The target is an integrase DNA-binding domain-containing protein from Pseudomonadota, and the sequence studied may represent just one of its domains. The binding site spans several strands, their neighbouring loops and part of a helix, and mixes charged side chains with hydrophobic ones. The binder is an antibody Fv. All structures and binding outcomes described here are computational estimates, and none has been measured.

Target sequence: MPLSDIACKRAKPKDKPYRLSDGDGLYLRVQTNGSKLWQLRYLYLDKENILSFGQYPLVSLLGARGKRDEAKKLLIAGIDPAARRKQEKITAITEARGACAA

Starting design: VH: EVQLVQSGAEVKKPGESLKISCKGSGYLDPLSLVHWVRQAPGQRLEWMGSIYVKTRKPAYNQKFKDRFVFSLDTSVSTAYLQISSLKAEDTAVYYCARQEWFDRDYWGQGTTVTVSS VL: DIQMTQSPSSVSASVGDRVTITCSASQGIDDYLNWYQQKPGKAPKLLIYHASILASGVPSRFSGSGSGTDFTLTISSLQPEDFATYYCQYNKGSRATFGGGTKLEIK

The two are predicted to dock like this:
């Protein structure tokens, strides 16, 4: 059953972390301290991986779904979303350092 | 809704080969896994392995690495299990199961294989 | 290789009973644990995935708990259609392992 925004907002911490499923690999992980983290659980080649999409409510349910959909496009194209994110981070650091040197 | 239909029951002699088909309704999602699971009469479920649709790369349980081959024909949404050099111990029901993400799980009806002299 | 140990191997119970089935992994598996129900002559049916999340269409009397090595399937009020064999399964994608099964029989 897909999540609602109300379900995300009202999810309460428990004695142990737990996950609420939106379907198609998207989860909201509720930590014991009450923080709520978006995670995509996916297969790349023959290996499962988990990619974090940030914290609810800063990243909304709709925003998390968008990130899941973009990750699926990458996976269909044969690209690991985690590797793409790592490369984008490296590129941003390089550009920031270059701008700083100028 | 995805439905998986497997080929019919097989009666074989030791040393023969067979090929079980597992046809899905509709599009075979390239991000899915097709698992093969065996159950001998009165016994537990036994995971044989899987094949990843996009790469066609199989992963076999070590027990089934020798005589068992998984393959796909994505043009007809069909997975295959080929068993060579059949033994009496291969008598079982063979299931295919398609896994899309971790929450979408579809099973074929099973194919009964009897290997007897 | 990860081994899954189910307990008990069989349970005799009556309609309305609360039933608990356990599953232990040989090493930590986080929440990569599924529960399946299988009736005689039928394919298995997914009940619970990721240790605690009900699969679509599964009645709320089924619940799963645990993480790491120890996992539990609970049926809060047993119904006539619940008499079946139950399997836990470690599943982290391309590789999986079933437990030995627990046969739930009518008392």
């Amino acid at each position: 059953m897909p999540l609602s925004d109300i379900a995300c907002k009202r999810a309460k911490p428990k004695d142990k972390p737990y996950r609420l499923s939106d379907g198609d690999g998207l989860y909201l992980r509720v930590q014991t301290n009450g923080s709520k983290l978006w995670q995509l659980r996916y297969l790349y080649l023959d290996k499962e991986n988990i990619l974090s999409f940030g914290q609810y409510p800063l990243v909304s349910l709709l925003g998390a779904r968008g990130k899941r959909d973009e990750a699926k496009k990458l996976l269909i194209a044969g690209i690991d979303p985690a590797a793409r994110r790592k490369q984008e981070k490296i590129t941003a650091i390089t550009e920031a350092r270059g701008a700083c040197a100028a | 809704e995805v439905q998986l239909v497997q080929s019919g029951a097989e009666v074989k002699k030791p040393g023969e080969s067979l090929k079980i088909s597992c046809k899905g309704s509709g599009y075979l999602d390239p991000l899915s896994l097709v698992h093969w699971v065996r159950q001998a009469p009165g016994q537990r479920l036994e995971w044989m392995g899987s094949i990843y649709v996009k790469t066609r790369k199989p992963a076999y349980n070590q027990k089934f690495k020798d005589r068992f081959v998984f393959s796909l024909d994505t043009s007809v949404s069909t997975a295959y299990l080929q068993i060579s050099s059949l033994k009496a111990e291969d008598t079982a029901v063979y299931y295919c199961a398609r896994q899309e993400w971790f929450d979408r799980d579809y099973w074929g009806q099973g194919t009964t294989v009897t290997v007897s002299s | 290789d990860i081994q899954m140990t189910q307990s008990p191997s069989s349970v005799s119970a009556s309609v309305g009973d609360r039933v608990t089935i356990t599953c232990s992994a040989s090493q930590g598996i986080d929440d990569y644990l599924n529960w399946y129900q299988q009736k005689p002559g039928k394919a298995p049916k997914l009940l619970i995935y990721h240790a605690s999340i009900l699969a679509s269409g599964v009645p709320s009397r089924f619940s799963g708990s645990g993480s790491g090595t120890d996992f539990t399937l609970t049926i809060s009020s047993l119904q006539p259609e619940d008499f079946a064999t139950y399997y836990c399964q470690y599943n982290k994608g391309s590789r999986a392992t079933f437990g030995g099964g627990t046969k739930l029989e009518i008392k």

Numbering is sequential along each chain. Binder residues are marked VH or VL, and unmarked residues belong to the target. In the starting model, VH W101 lies against D24, G25, L40, R41, Y42 and K72, while VH L31 rests on the helix at K72, L75 and I76. Salt bridges join VL D31 to R19 and R41, and VH R104 to D24. Each mutant is made from, and compared with, the best design so far, called the template.

The swap VH T55->W yields a binder that is predicted to grip the target more firmly than the starting design. The threonine, in CDR-H2, only grazes L45, whereas tryptophan lies across Y44, L45 and G78. Burying this largely nonpolar patch under a broad ring probably outweighs the loss of contact between VH W101 and R41 and of a hydrogen bond from VL S94 to the D46 backbone. This mutant becomes the template.

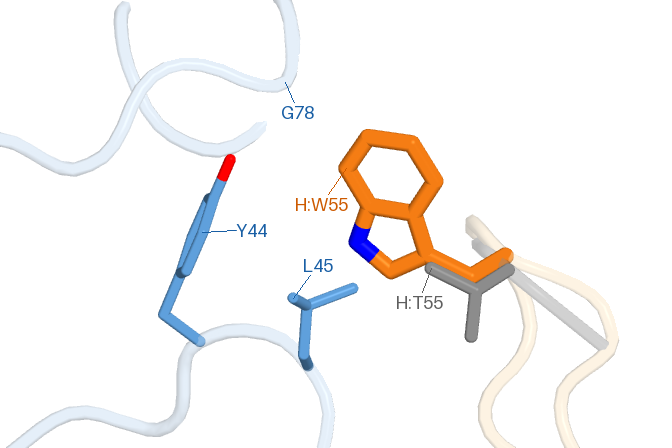
VH T55->W beside Y44, L45 and G78, with the old side chain in gray, the new one in orange and target residues in blue. Each close-up shows one of several predicted models, with close polar atoms joined by dashes; the text follows the consensus of the predictions, so the two can differ.

Once VH W101->F is made, the binder is expected to hold the target more loosely than the template does. Phenylalanine keeps this CDR-H3 position in touch with D24, G25 and K72 but gives up L40 and Y42. The smaller ring seems unable to reach the hydrophobic part of the site, and the swap is dropped.

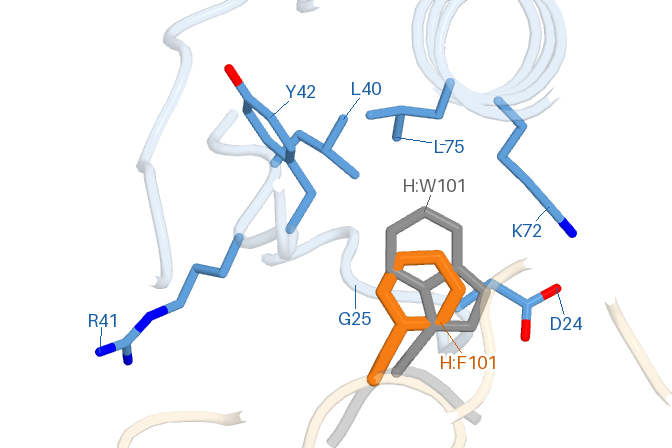
VH W101->F among D24, G25, L40, Y42 and K72.

The VH W101->G mutation also compromises predicted affinity. With no side chain, the position makes no lasting contact with the surface that tryptophan covers, and glycine may make the loop more flexible as well. Tryptophan stays.

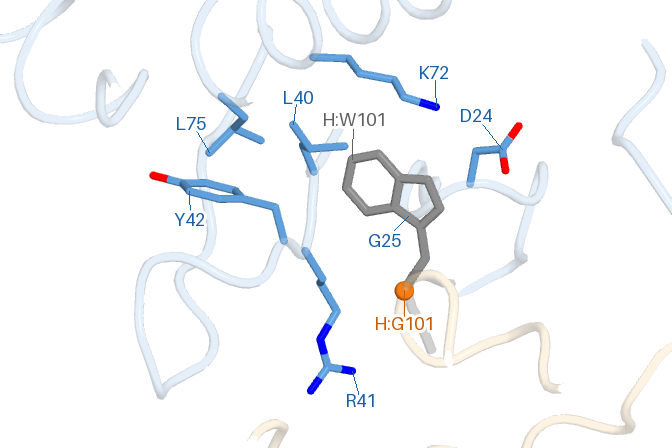
VH W101->G with D24, G25, L40, Y42 and K72.

VH W101->H yields a binder with a much weaker modelled grip, and is discarded. Of the tryptophan's partners, histidine retains only D24. The contacts do not explain why it fares worse than glycine, though partly burying a polar ring may carry a cost of its own.

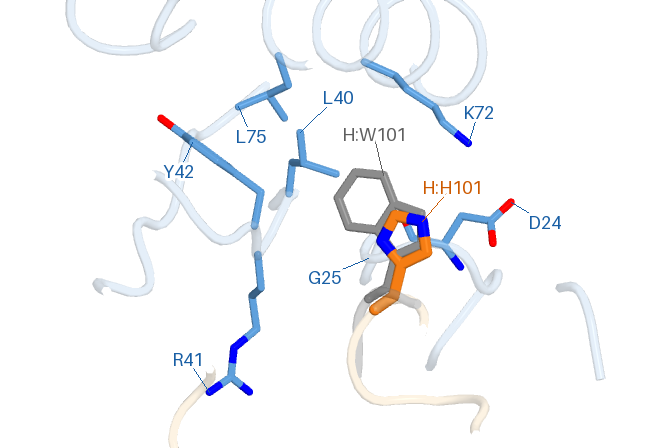
VH W101->H near D24, G25, L40, Y42 and K72.

With VL D31->P, the binder is predicted to hold the target far more loosely. The aspartate in CDR-L1 pairs with R19 and R41, but the mutant cannot be placed reliably on the target, so its contacts are unknown. Proline both removes the negative charge and constrains the backbone, and either effect could be responsible. The template keeps its aspartate.

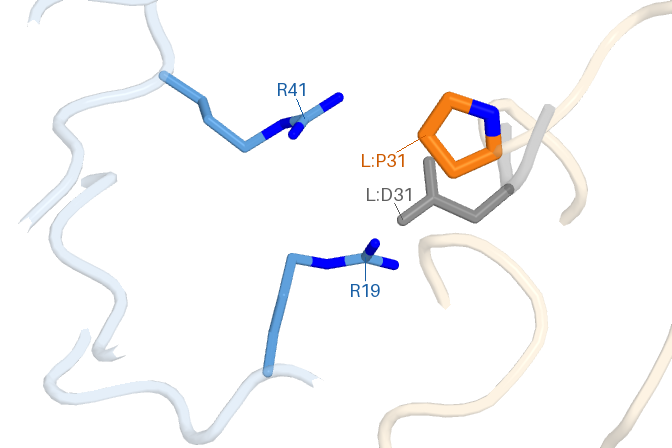
VL D31->P with R19 and R41.

The VL G93->A mutation boosts predicted affinity and is carried forward. Glycine at this CDR-L3 position merely brushes L43, while the backbone of alanine forms a hydrogen bond to E48. Since a methyl group cannot make that bond itself, it may instead favour a loop shape that does. Elsewhere, VH P30, VH Y52 and VH F102 gain contact with I76, L43 and R41 respectively, while VH D29 and VH L31 let go of K72.

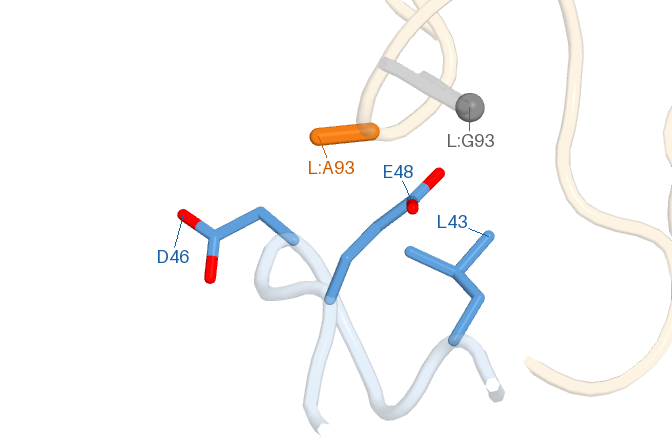
VL G93->A beside L43, D46 and E48.

VL K92->R gives a binder that is computed to grip less firmly than the new template. Lysine lies against E48, but arginine only skims D46 and E48, and the neighbouring VL A93 loses its hydrogen bond. The charge is unchanged, so the bulkier guanidinium group probably fits this part of the loop less well. Lysine is retained.

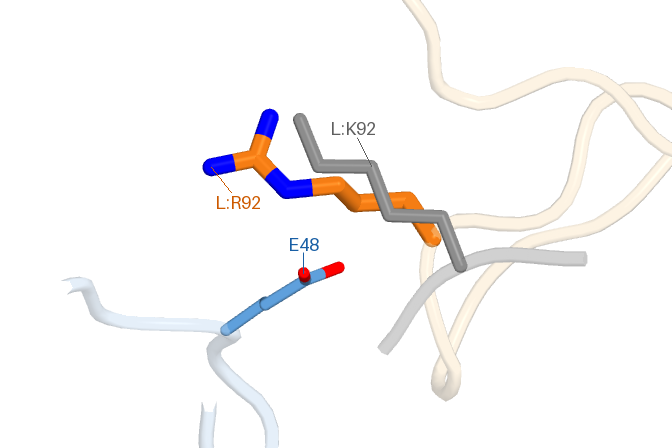
VL K92->R next to E48.

When VH W101->F is repeated on this template, the expected hold is again looser. The ring now reaches only D24 and K72, missing G25 as well as L40 and Y42. The altered CDR-L3 apparently does not relieve the need for tryptophan, which remains.

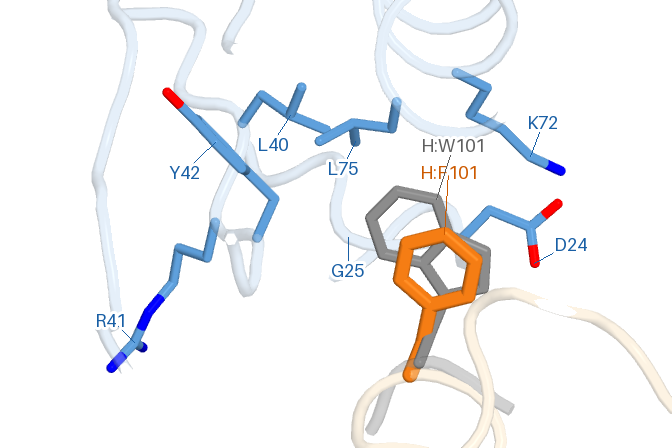
VH W101->F with D24, G25, L40, Y42 and K72.

The VH V34->M mutation leaves predicted affinity about the same. Neither side chain at this CDR-H1 position makes a stable contact with the target. VH D29 and VH L31 return to K72 without evident benefit, and the swap is not adopted.

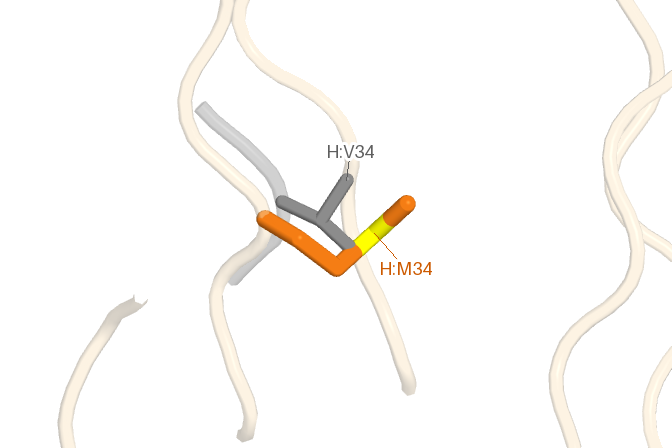
VH V34->M, with no target residue close enough to be drawn.

Together, VH D103->V and VH R104->S yield a weaker predicted grip, so neither is kept. In the template, the aspartate sits near the like charge of D24, while the arginine forms a salt bridge with it. Neither replacement engages the target, and VH L33 and VH Y52 lose contact with L43. Losing the bridge plausibly costs more than relieving the repulsion gains, although the swaps are not tested separately.

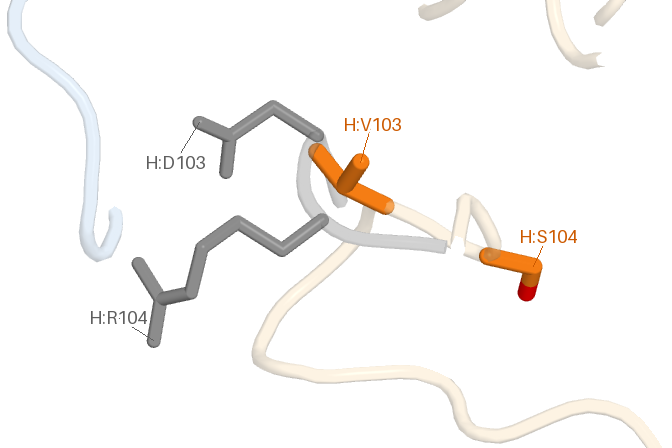
VH D103->V and VH R104->S, with the old binder laid onto the new pose and no target residue close enough to be drawn.

Once VH F102->W is made, the binder should, by prediction, hold on about as tightly as the template does. Both rings lie against R41 and E48, and tryptophan trades G25 for Y42. Extra aromatic surface seems to add little between these charged residues, and the template is unchanged.

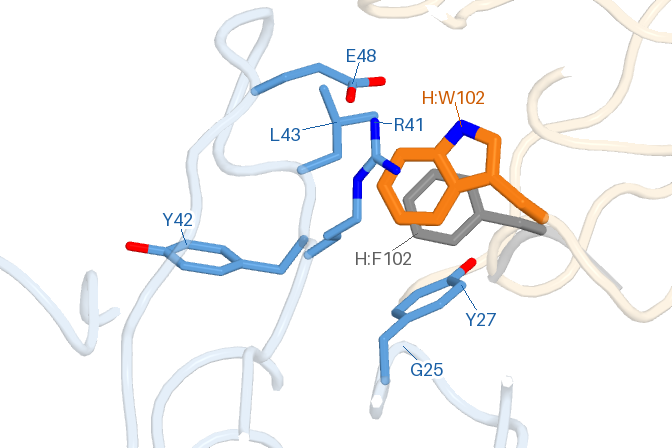
VH F102->W among G25, R41, Y42 and E48.

The combination of VL S56->I and VL A93->G lowers computed affinity and is set aside. Isoleucine in CDR-L2 makes only glancing contact with M1, where serine makes no steady contact, and glycine forfeits the backbone hydrogen bond to E48. The reversion is the likelier cause, since alanine outperforms glycine when that position alone is varied.

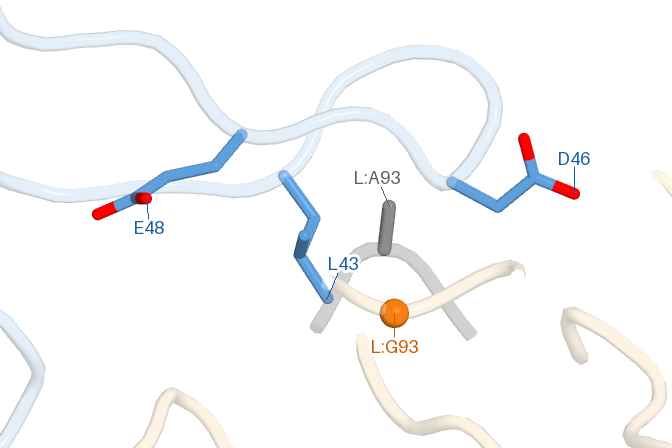
VL A93->G beside L43, D46 and E48.

VH F102->K with VL S52->D yields a binder predicted to grip the target more firmly. Lysine replaces the phenyl ring's packing against G25, R41 and E48 with a salt bridge to E48. In CDR-L2, aspartate bridges to R19, which serine does not steadily touch. VH D29 also regains K72, while VL H50 loses its hydrogen bond to Y27. Each new charge faces an opposite one, which may explain the gain, but the credit cannot be divided. Both swaps enter the template.

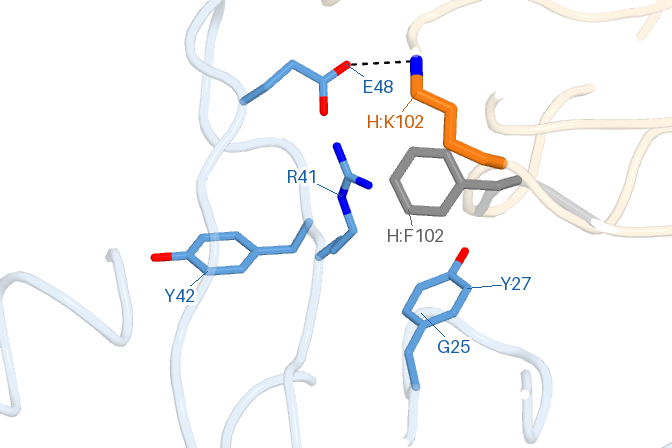
VH F102->K among G25, R41, Y42 and E48.

After VH K57->R and VL S56->G, the modelled hold is about as tight as the template's. Arginine in CDR-H2 makes a salt bridge with D46, which lysine now scarcely reaches, while glycine loses the hydrogen bond that serine has in this template to the M1 backbone. The effects may cancel, or both may be small. Neither swap is retained.

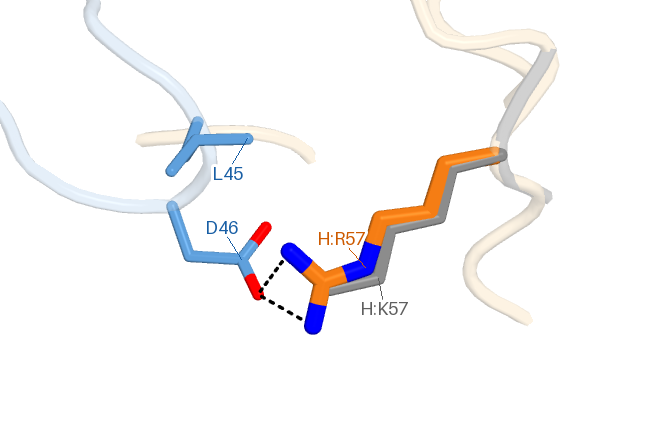
VH K57->R beside L45 and D46.

The pair VH Y52->Q and VH K54->W spares predicted affinity without improving it. Tyrosine packs against L43 and L45 and hydrogen bonds to the L43 backbone, whereas glutamine bonds to D46 and the L45 backbone. Tryptophan preserves the lysine's hydrogen bond to the I76 backbone and adds packing on that residue. CDR-H2 appears to exchange one set of contacts for a comparable one, and the template stands.

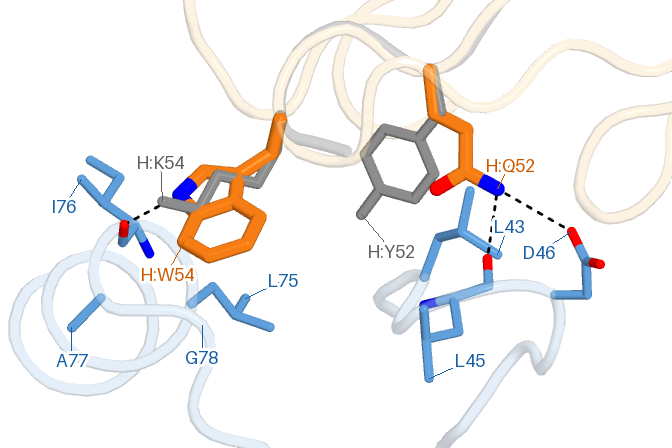
VH Y52->Q and VH K54->W with L43, L45, D46 and I76.

VH W101->G, made on the current template, again weakens the computed grip and is dropped. All of the position's packing, from D24 and G25 to L40, Y42 and K72, disappears. The added salt bridges do not seem to compensate for the empty space.

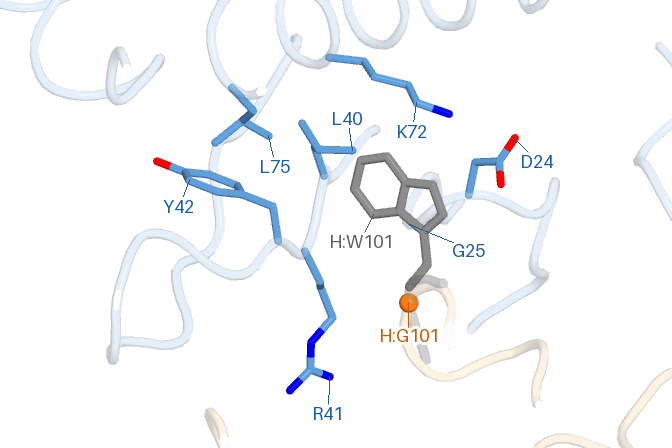
VH W101->G near D24, G25, L40, Y42 and K72.

With VH Y52->K, the binder is expected to hold the target about as tightly as the template does. Lysine gives up the tyrosine's contacts with L43, but still lies along L45 and forms a salt bridge with D46. As with glutamine, a polar link to D46 seems to stand in for the lost contacts. The swap is not adopted.

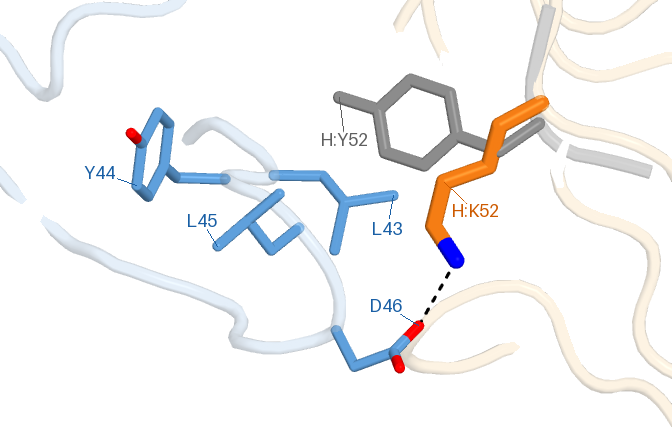
VH Y52->K with L43, L45 and D46.

The best design overall carries VH T55->W, VH F102->K, VL S52->D and VL G93->A. It is predicted to bind far better than the starting design, and its interface is modelled with confidence.

Final design: VH: EVQLVQSGAEVKKPGESLKISCKGSGYLDPLSLVHWVRQAPGQRLEWMGSIYVKWRKPAYNQKFKDRFVFSLDTSVSTAYLQISSLKAEDTAVYYCARQEWKDRDYWGQGTTVTVSS VL: DIQMTQSPSSVSASVGDRVTITCSASQGIDDYLNWYQQKPGKAPKLLIYHADILASGVPSRFSGSGSGTDFTLTISSLQPEDFATYYCQYNKASRATFGGGTKLEIK

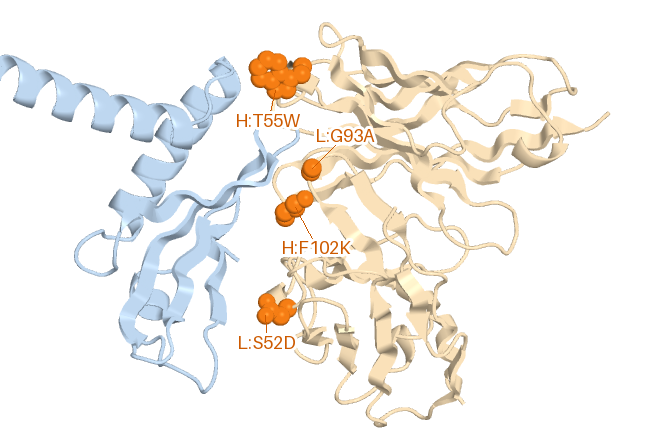
The final complex, with the target in pale blue, the binder in pale orange and side chains that differ from the start as orange spheres.

Against this target, the predictions favour large aromatic side chains on the nonpolar patches: tryptophan at VH 101, reaching L40 and Y42, and at VH 55, covering Y44, L45 and G78. Around them they favour complementary charges, with aspartate at VL 31 facing R19 and R41 and, on evidence from paired swaps only, aspartate at VL 52 for R19, lysine at VH 102 for E48 and arginine at VH 104 for D24. In CDR-L3, the preference is for lysine at VL 92 and alanine at VL 93, both engaging E48. VH 34 and VH 52 tolerate the alternatives tried, as does VH 57 in a paired swap. The changes to avoid, by these predictions, are a smaller residue at VH 101, proline at VL 31, arginine at VL 92, glycine at VL 93 and joint removal of the charges at VH 103 and VH 104.